Client: The target is a nuclear transport factor 2 family protein from Actinomycetes: MTTEALQSTAQDVEQIRRLTHDYAWAIDNFLLDDLVALFTEDAIFDMRGFGAPAESAGREAVRAAFSAMIDSLGGCVHLTMNHLVDVDGDTATGRVYCHAFVLNPDGSRAENLALYEDAYARTVDGWKFSSRVIKPLLAGAPASDT

The starting antibody Fv, with its heavy (HC) and light (LC) chains each numbered sequentially, is: VH: EVQLVESGGGLVQPGKSLKLSCEASGFSFGDGYSHWVRQAPGRGLESVAYISGDSSTKKYADAVKGRFTVSRDNAKNLLFLQMNILKSEDTAMYYCARSQFNTLYWGQGTMVTVSS VL: DIQMTQSPSSLPASLGDRVTINCQASQDIENLLNWYQQKPGKAPKLLIYYAKFLADGVPSRFSGSGSGRDSSFTISSLESEDIGSYYCQQSKDKFRTFGPGTKLEIK

The predicted pose of the binder on its target:
């Protein structure tokens, strides 16, 4: 592997990590257009682990899913971390933990832990999500301890 | 897994009162709004009331305004519908529902029959 | 309140027919419209959300379209298990309102 190939791969990893930060920023600031633009036209977004009615395929379905999620929140902060990225030419995969802090519309607060299972694609406009599957972590504890 | 279980239905005379309960479990995400939706026998679905997660916002169908009160106890994961001055036209299956991703998750319903 | 209308109220059809149900809102609800199927004695089941997307496990013969005030729901080839009542529901307003329903019957 040449020095230029190693530097190009490192730049790709950096751009993909930035994409994850842009996602969190867009959700946390309710920037729906910016959020949707991070996905390819045929991207998959899947929040069925958190109760979504289906996986979302294509930008229009992705927009609907994000709109529904944003409408369900009084506010949120998503902290993404431990991002593992594997680049293979014009595609890549990733895994990232997300610790989300949620303000519910009733004023109560909650926290969620999730694993994001990502795929990425290089486009003329840079790297974008080709899929994001969101799986809850440490879910299944009873909801009712006072 | 998400579950909603209604209770408290039954046969009641006109002018009397009845209180419905709904126990929610398995909800980890959502806007906190909860709903009562009813369906008279052979008729369509009609929203009766909703309540915000902190109980600060409530709304009622015109047909029940002043007679029904929606409330909740978040510590116990309970939603209530107090129905006063019941009329024969209140006879219906009453569903508890919760909003998630702009769709409704439904309980199985509890039947209220208002008859002499 | 957002008032919802729905037509037809009753729809007798034969197996294999293409059937269409129309729904209209009293104001612009964008794409914030759901379709539910209800079997006798059962709670409503979500078929379509955001006017056109299928819920999990819903067969591809079901479809939805529309935006603004007008939406439609189509079964491309009617099957015997499709008997039941169908309701549109707006989700623009927190006070959810429903169309009056369409009873689908197999001739």
């Amino acid at each position: 592997m040449t020095t230029e190939a190693l530097q190009s791969t490192a730049q790709d990893v950096e751009q993909i990590r930035r994409l994850t930060h842009d996602y969190a920023w867009a959700i946390d600031n309710f920037l729906l257009d910016d959020l949707v633009a991070l996905f390819t036209e045929d991207a998959i977004f899947d929040m069925r682990g958190f109760g979504a009615p289906a996986e979302s395929a294509g930008r229009e379905a992705v927009r609907a899913a994000f709109s529904a999620m944003i409408d369900s929140l009084g506010g949120c902060v998503h902290l993404t971390m431990n991002h593992l990225v594997d680049v293979d030419g014009d595609t890549a995969t990733g895994r990232v933990y997300c610790h989300a802090f949620v303000l519910n519309p009733d004023g109560s607060r909650a926290e969620n832990l999730a694993l994001y299972e990502d795929a990425y694609a290089r486009t003329v406009d840079g790297w974008k999500f080709s899929s994001r599957v969101i799986k809850p972590l440490l879910a299944g504890a009873p909801a009712s301890d006072t | 897994e998400v579950q909603l279980v209604e209770s408290g239905g039954g046969l009641v005379q006109p002018g009397k009162s009845l209180k419905l309960s709904c126990e929610a479990s398995g909800f980890s995400f959502g806007d906190g709004y909860s709903h009562w939706v009813r369906q008279a026998p052979g008729r369509g679905l009609e929203s009766v009331a909703y309540i915000s997660g902190d109980s600060s916002t409530k709304k009622y169908a015109d047909a029940v305004k002043g007679r029904f009160t929606v409330s909740r106890d978040n510590a116990k994961n309970l939603l209530f519908l107090q129905m006063n001055i019941l009329k024969s036209e209140d006879t219906a299956m009453y569903y508890c529902a919760r909003s998630q991703f702009n769709t409704l998750y439904w309980g199985q319903g509890t039947m209220v029959t208002v008859s002499s | 309140d957002i008032q919802m209308t729905q037509s037809p109220s009753s729809l007798p059809a034969s197996l294999g027919d293409r059937v269409t149900i129309n729904c209209q809102a009293s104001q612009d609800i964008e794409n914030l419209l759901n379709w539910y199927q209800q079997k006798p004695g059962k709670a409503p089941k979500l078929l379509i959300y955001y006017a056109k997307f299928l819920a999990d496990g819903v067969p591809s013969r079901f479809s939805g379209s529309g935006s603004g005030r007008d939406s439609s729901f189509t079964i491309s080839s009617l099957e015997s298990e499709d008997i039941g009542s169908y309701y549109c529901q707006q989700s623009k307003d927190k006070f959810r309102t429903f169309g009056p329903g369409t009873k689908l019957e197999i001739k």

Consultant: All structures and binding effects here are computed predictions, not measurements.

Client: What happens with asparagine in place of LC Tyr49, a framework residue lying against target Pro53 and Ala54?

Consultant: The variant is predicted to bind much more weakly, and no reliable complex emerges. A small amide probably cannot cover that nonpolar patch as the ring does.

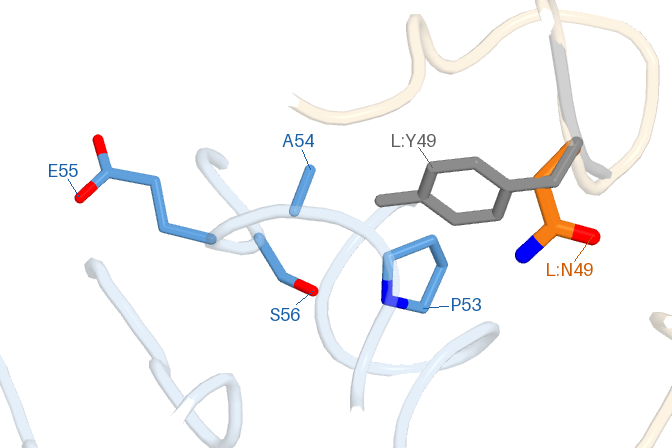
Asparagine in place of LC Tyr49, overlaid on the earlier pose near target Pro53 and Ala54, with the old side chain gray, the new orange and target residues blue. Here and below, any dashes link polar atoms that lie close in one sampled model; the description keeps to bonds found in a majority of the models.

Client: And threonine in place of HC Asp31, which rests on target Ser72 from CDR-H1?

Consultant: Predicted binding is about unchanged, so the starting design remains the incumbent. Threonine touches Ser72 and also target Pro105, suggesting that the negative charge is dispensable.

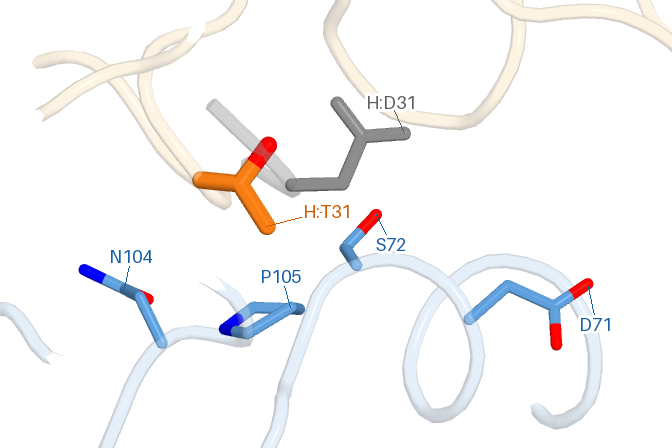
Threonine in place of HC Asp31, with target Ser72 and Pro105.

Client: Suppose asparagine goes in place of that Asp31, and phenylalanine in place of LC Tyr50, which meets target Ala64 from CDR-L2?

Consultant: The pair is expected to hurt badly. Its placement on the target is too uncertain to interpret, and neither substitution can be singled out.

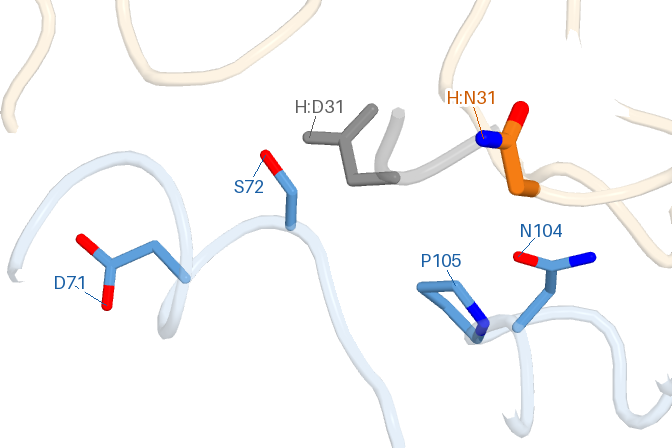
Asparagine in place of HC Asp31, overlaid on the earlier pose near target Ser72 and Pro105.

Client: What about arginine in place of LC Tyr49, over target Pro53 and Ala54?

Consultant: Much weaker binding is predicted, without a dependable pose. Both a short and a long polar replacement fare poorly, so this patch seems to prefer an aromatic face.

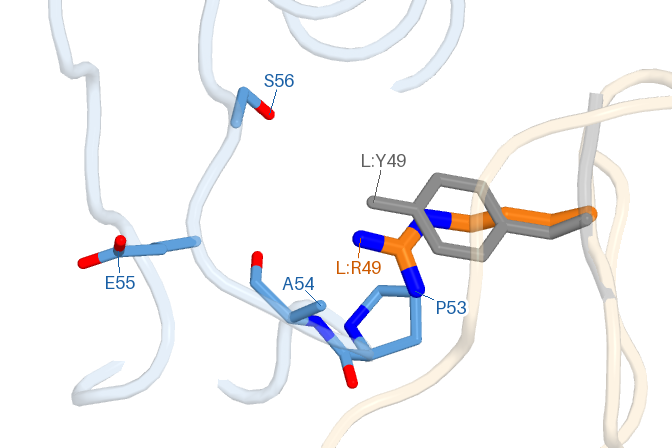
Arginine in place of LC Tyr49, overlaid on the earlier pose near target Pro53 and Ala54.

Client: In CDR-H3, HC Asn102 touches target Ala68. In CDR-L2, LC Asp56 forms a salt bridge with target Arg48, shares a backbone hydrogen bond with Pro53 and contacts Ala54. What of arginine in place of Asn102 with tryptophan in place of Asp56?

Consultant: This variant is predicted to bind far more weakly, and its pose is unresolved. Tryptophan cannot keep the salt bridge, though either bulky newcomer could be responsible.

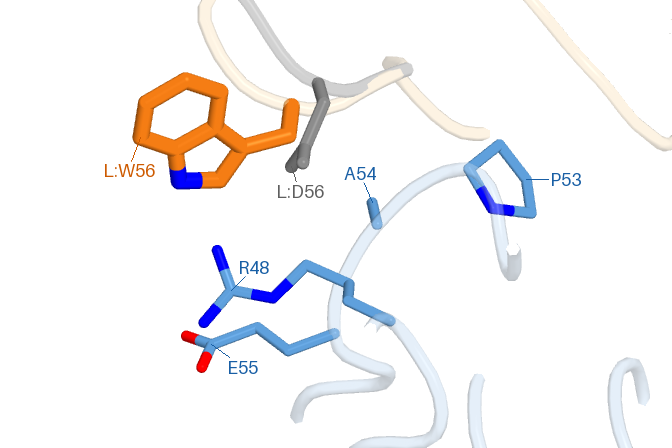
Tryptophan in place of LC Asp56, with target Arg48, Pro53 and Ala54.

Client: How does asparagine fare in place of HC Asp54, which sits against target Asp106 in CDR-H2?

Consultant: It is predicted to bind more tightly and becomes the incumbent. Asn54 hydrogen-bonds with Asp106 and reaches target Ser108, likely because a neutral amide removes the repulsion between two carboxylates. HC Phe27 and Phe101 also gain contact with target Phe50, while HC Tyr105 loses a hydrogen bond to target Gly51.

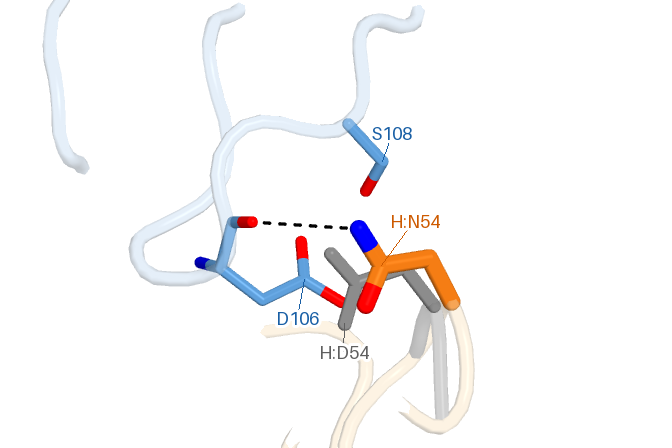
Asparagine in place of HC Asp54, with target Asp106 and Ser108 and the old binder overlaid.

Client: Does asparagine in place of HC Asp31 matter on its own? The aspartate now touches target Ser72 and Pro105.

Consultant: It is expected to hurt. The binder shifts, Asn31 only grazes target Asn104, and HC Phe27 leaves target Phe50, Pro136 and Ala139. Since threonine is tolerated, lost charge alone seems an unlikely cause, and the contacts do not explain the shift.

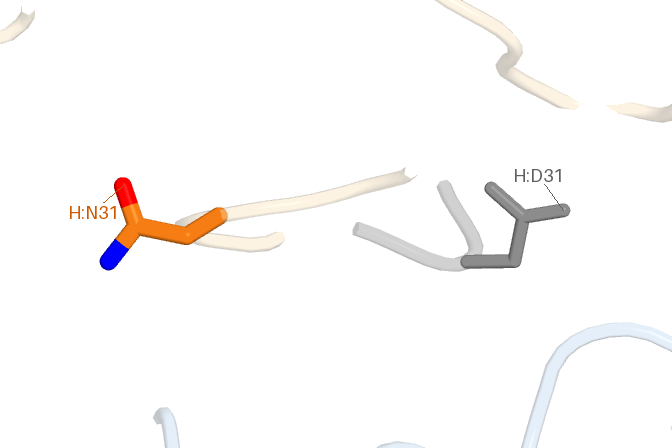
Asparagine in place of HC Asp31, with the old binder overlaid and no target residue near enough to draw.

Client: And leucine in place of LC Asp56, the partner of target Arg48, Pro53 and Ala54?

Consultant: Predicted binding is far weaker, with no trustworthy arrangement of the complex. As with tryptophan, an uncharged, hydrophobic side chain replaces the acid, so the pairing with Arg48 probably matters.

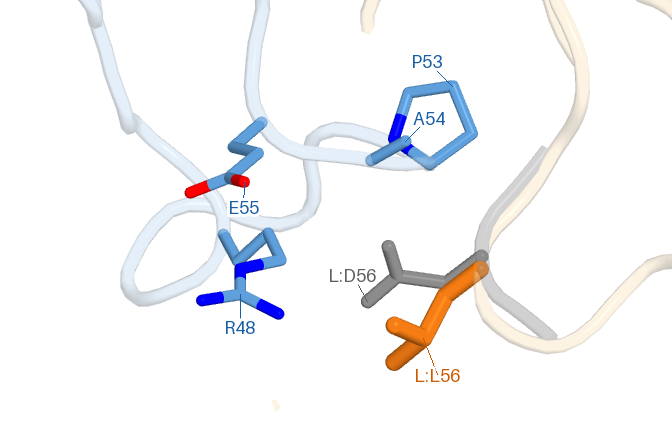
Leucine in place of LC Asp56, with target Arg48, Pro53 and Ala54.

Client: HC Phe27, in CDR-H1, nestles against target Phe50, Asn112, Pro136 and Ala139. What does leucine do in its place?

Consultant: Little changes in predicted binding, and the incumbent stays. Leucine keeps only Ala139, so the ring's wider reach appears not to be essential.

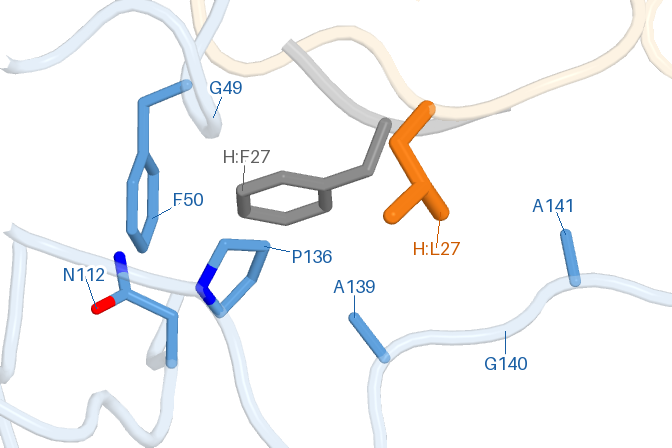
Leucine in place of HC Phe27, with target Phe50, Asn112, Pro136 and Ala139.

Client: And isoleucine in place of the same Phe27?

Consultant: That is expected to hurt severely, and no convincing pose is found. Unlike phenylalanine and leucine, isoleucine branches right beside the backbone, which might distort the loop, but no contacts are available to check this.

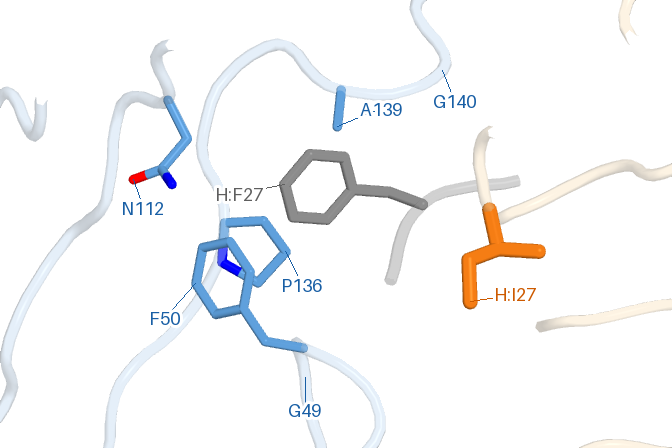
Isoleucine in place of HC Phe27, with target Phe50, Pro136 and Ala139.

Client: The backbone of HC Gly53 hydrogen-bonds to target Asp106, and HC Gln100 to the backbone of target Gly51. What about alanine in place of Gly53 plus isoleucine in place of Gln100?

Consultant: Together they are expected to help, and both enter the incumbent. Ala53 keeps the backbone bond, and Ile100 lies against Gly51. LC Tyr50 gains contact with target Ser67 and a hydrogen bond to Asp71, while HC Phe101 loses target Phe50. Alanine may steady CDR-H2 and isoleucine may fit the exposed glycine, but the credit cannot be divided.

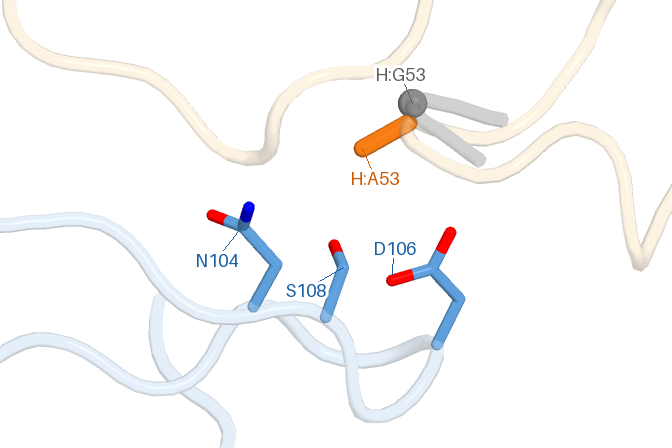
Alanine in place of HC Gly53, with target Asn104, Asp106 and Ser108.

Client: HC Phe29 contacts target Phe50, Met69, Ser72 and Leu73, with a backbone hydrogen bond to Phe50. LC Lys94, in CDR-L3, just brushes target Asp71 and Pro105. What follows from leucine in place of Phe29 and tyrosine in place of Lys94?

Consultant: The variant is predicted to bind more weakly. The pose moves, Leu29 has no lasting contact, and Tyr94 stays marginal. Leucine may be too small for that largely hydrophobic pocket, although the paired change leaves this uncertain.

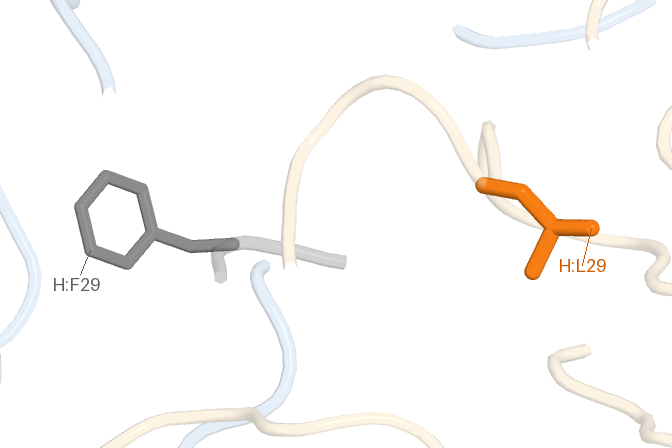
Leucine in place of HC Phe29, with the old binder overlaid and no target residue in drawing range.

Client: Consider tyrosine in place of HC Phe101, which covers target Met47, Gly51 to Pro53, Ala68 and Met69, with aspartate in place of HC Asn102, now hydrogen-bonded to target Asp71.

Consultant: That combination is expected to hurt. Tyr101 picks up target Ala65 but gives up Gly51, Ala68 and Met69. Both Asp102 and LC Tyr50 lack the former bonds to Asp71. A hydroxyl in a nonpolar site and an acid near another acid are both plausible causes.

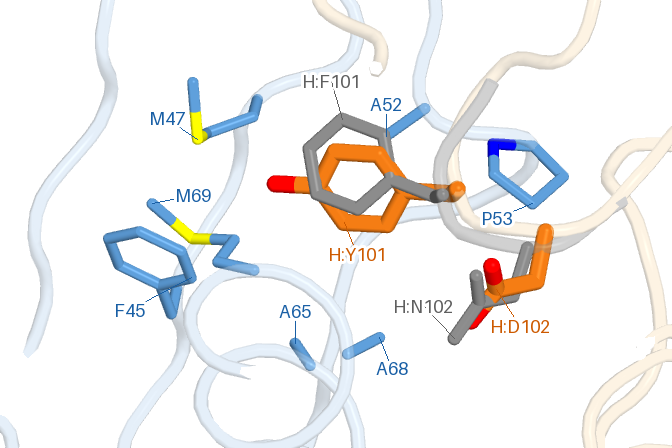
Tyrosine in place of HC Phe101 and aspartate in place of HC Asn102, with target Met47, Ala68 and Met69.

Client: What about tyrosine in place of HC Asp31, beside target Ser72 and Pro105, with aspartate in place of HC Tyr105, which in this incumbent again bonds to the backbone of target Gly51?

Consultant: Weaker binding is predicted. Tyr31 meets target Ala110 instead, Asp105 makes no stable contact, and HC Phe29 loses its backbone bond and its hold on target Met69 and Ser72. The larger residue may displace CDR-H1, but either substitution could contribute.

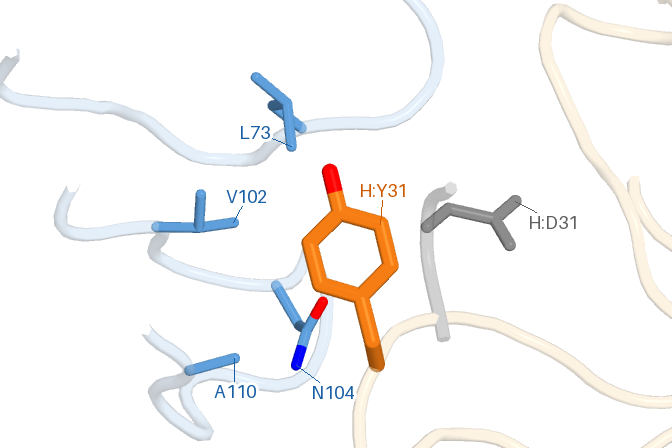
Tyrosine in place of HC Asp31, with target Leu73, Asn104 and Ala110 and the old binder overlaid.

Client: And tyrosine in place of HC Phe29, among target Phe50, Met69, Ser72 and Leu73?

Consultant: It is predicted to bind about as well, leaving the incumbent in place. Tyr29 adds target Met47, Val102 and Asn112 and hydrogen-bonds to His78. However, the backbone bond to Phe50 disappears and HC Asp31 loses its contacts, so gains and losses may cancel.

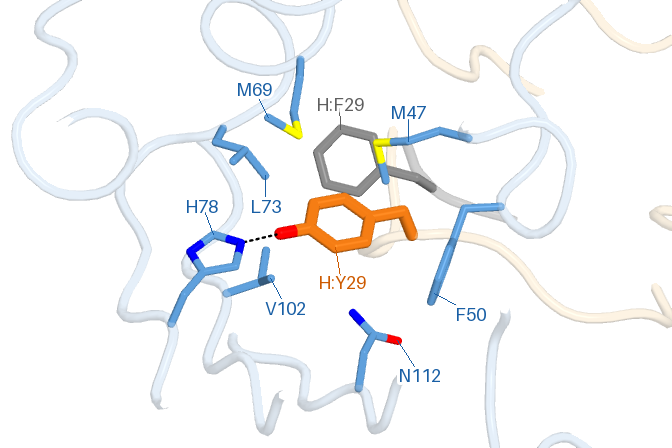
Tyrosine in place of HC Phe29, with target Phe50, Met69, Leu73 and His78.

Client: LC Leu32, in CDR-L1, hardly reaches target Asp71. What does arginine do in its place?

Consultant: Tighter binding is predicted, making this the incumbent. Arg32 forms a salt bridge with Asp71, probably because it supplies the length and positive charge that leucine lacks. HC Phe101 also regains target Phe50.

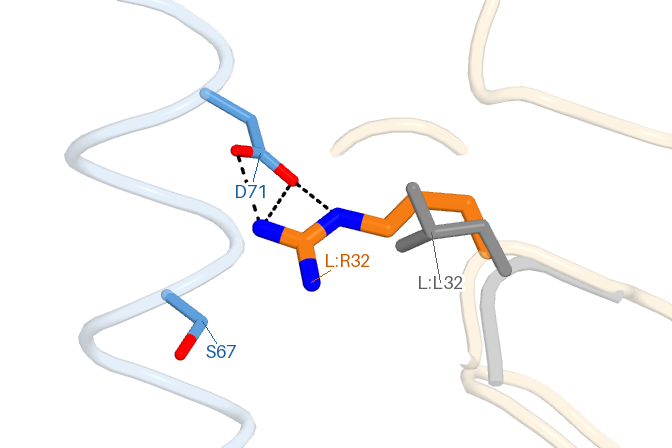
Arginine in place of LC Leu32, with target Ser67 and Asp71.

Client: And arginine in place of HC Asp31, still against target Ser72 and Pro105?

Consultant: It is expected to hurt. Arg31 bonds to the backbone of target Glu111 instead, while HC Phe29 loses target Ser72 and HC Phe101 loses Pro53. The position seems to favor compact residues, though asparagine shows that size is not everything.

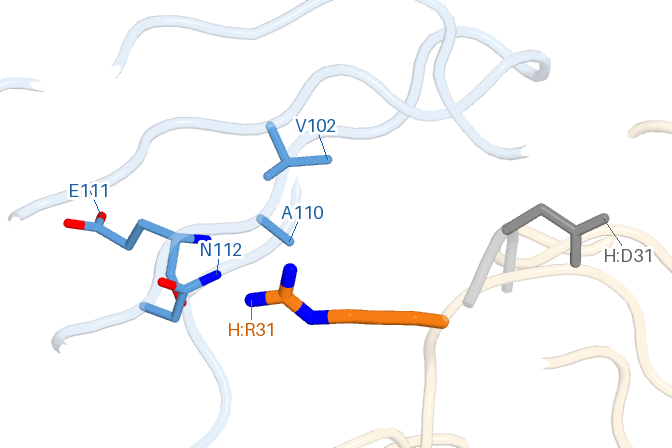
Arginine in place of HC Asp31, with target Ala110 and Glu111 and the old binder overlaid.

Client: Which design comes out best overall?

Consultant: The one carrying HC Ala53, Asn54 and Ile100 with LC Arg32. It has a confidently modelled interface and is predicted to bind far more tightly than the start. Its sequence is: VH: EVQLVESGGGLVQPGKSLKLSCEASGFSFGDGYSHWVRQAPGRGLESVAYISANSSTKKYADAVKGRFTVSRDNAKNLLFLQMNILKSEDTAMYYCARSIFNTLYWGQGTMVTVSS VL: DIQMTQSPSSLPASLGDRVTINCQASQDIENRLNWYQQKPGKAPKLLIYYAKFLADGVPSRFSGSGSGRDSSFTISSLESEDIGSYYCQQSKDKFRTFGPGTKLEIK

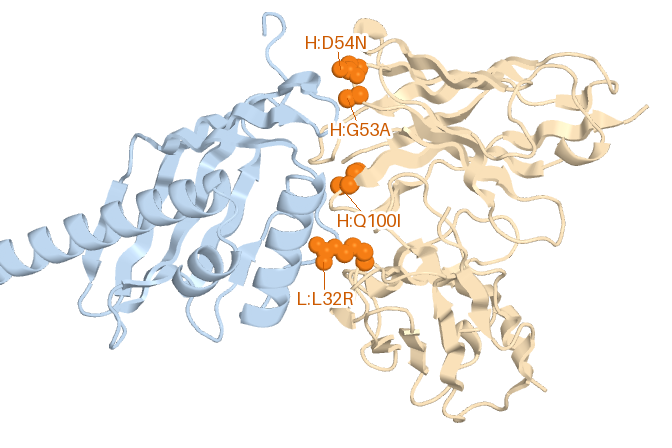
The final complex, with the target pale blue, the binder pale orange and the changed side chains as orange spheres.

Client: So what does this target want from a binder?

Consultant: The predictions favor aromatic rings on its nonpolar patches: HC Phe101 over target Met47, Phe50 to Pro53, Ala68 and Met69; phenylalanine or tyrosine at HC 29 by target Phe50 and Leu73; and LC Tyr49 over target Pro53 and Ala54.

Around these, they favor complementary polar groups: LC Asp56 for target Arg48, LC Lys52 for target Glu60, and LC Arg32 for target Asp71, which also takes hydrogen bonds from LC Tyr50 and HC Asn102. Target Asp106 is better met by neutral asparagine at HC 54, while HC Ala53 and Ile100 are supported only as a pair.

They disfavor acids facing acids, asparagine or arginine at LC 49, and hydrophobic replacements at LC 56. HC 27 accepts phenylalanine or leucine but not isoleucine, and HC 31 accepts aspartate or threonine, with asparagine, arginine and possibly tyrosine best avoided.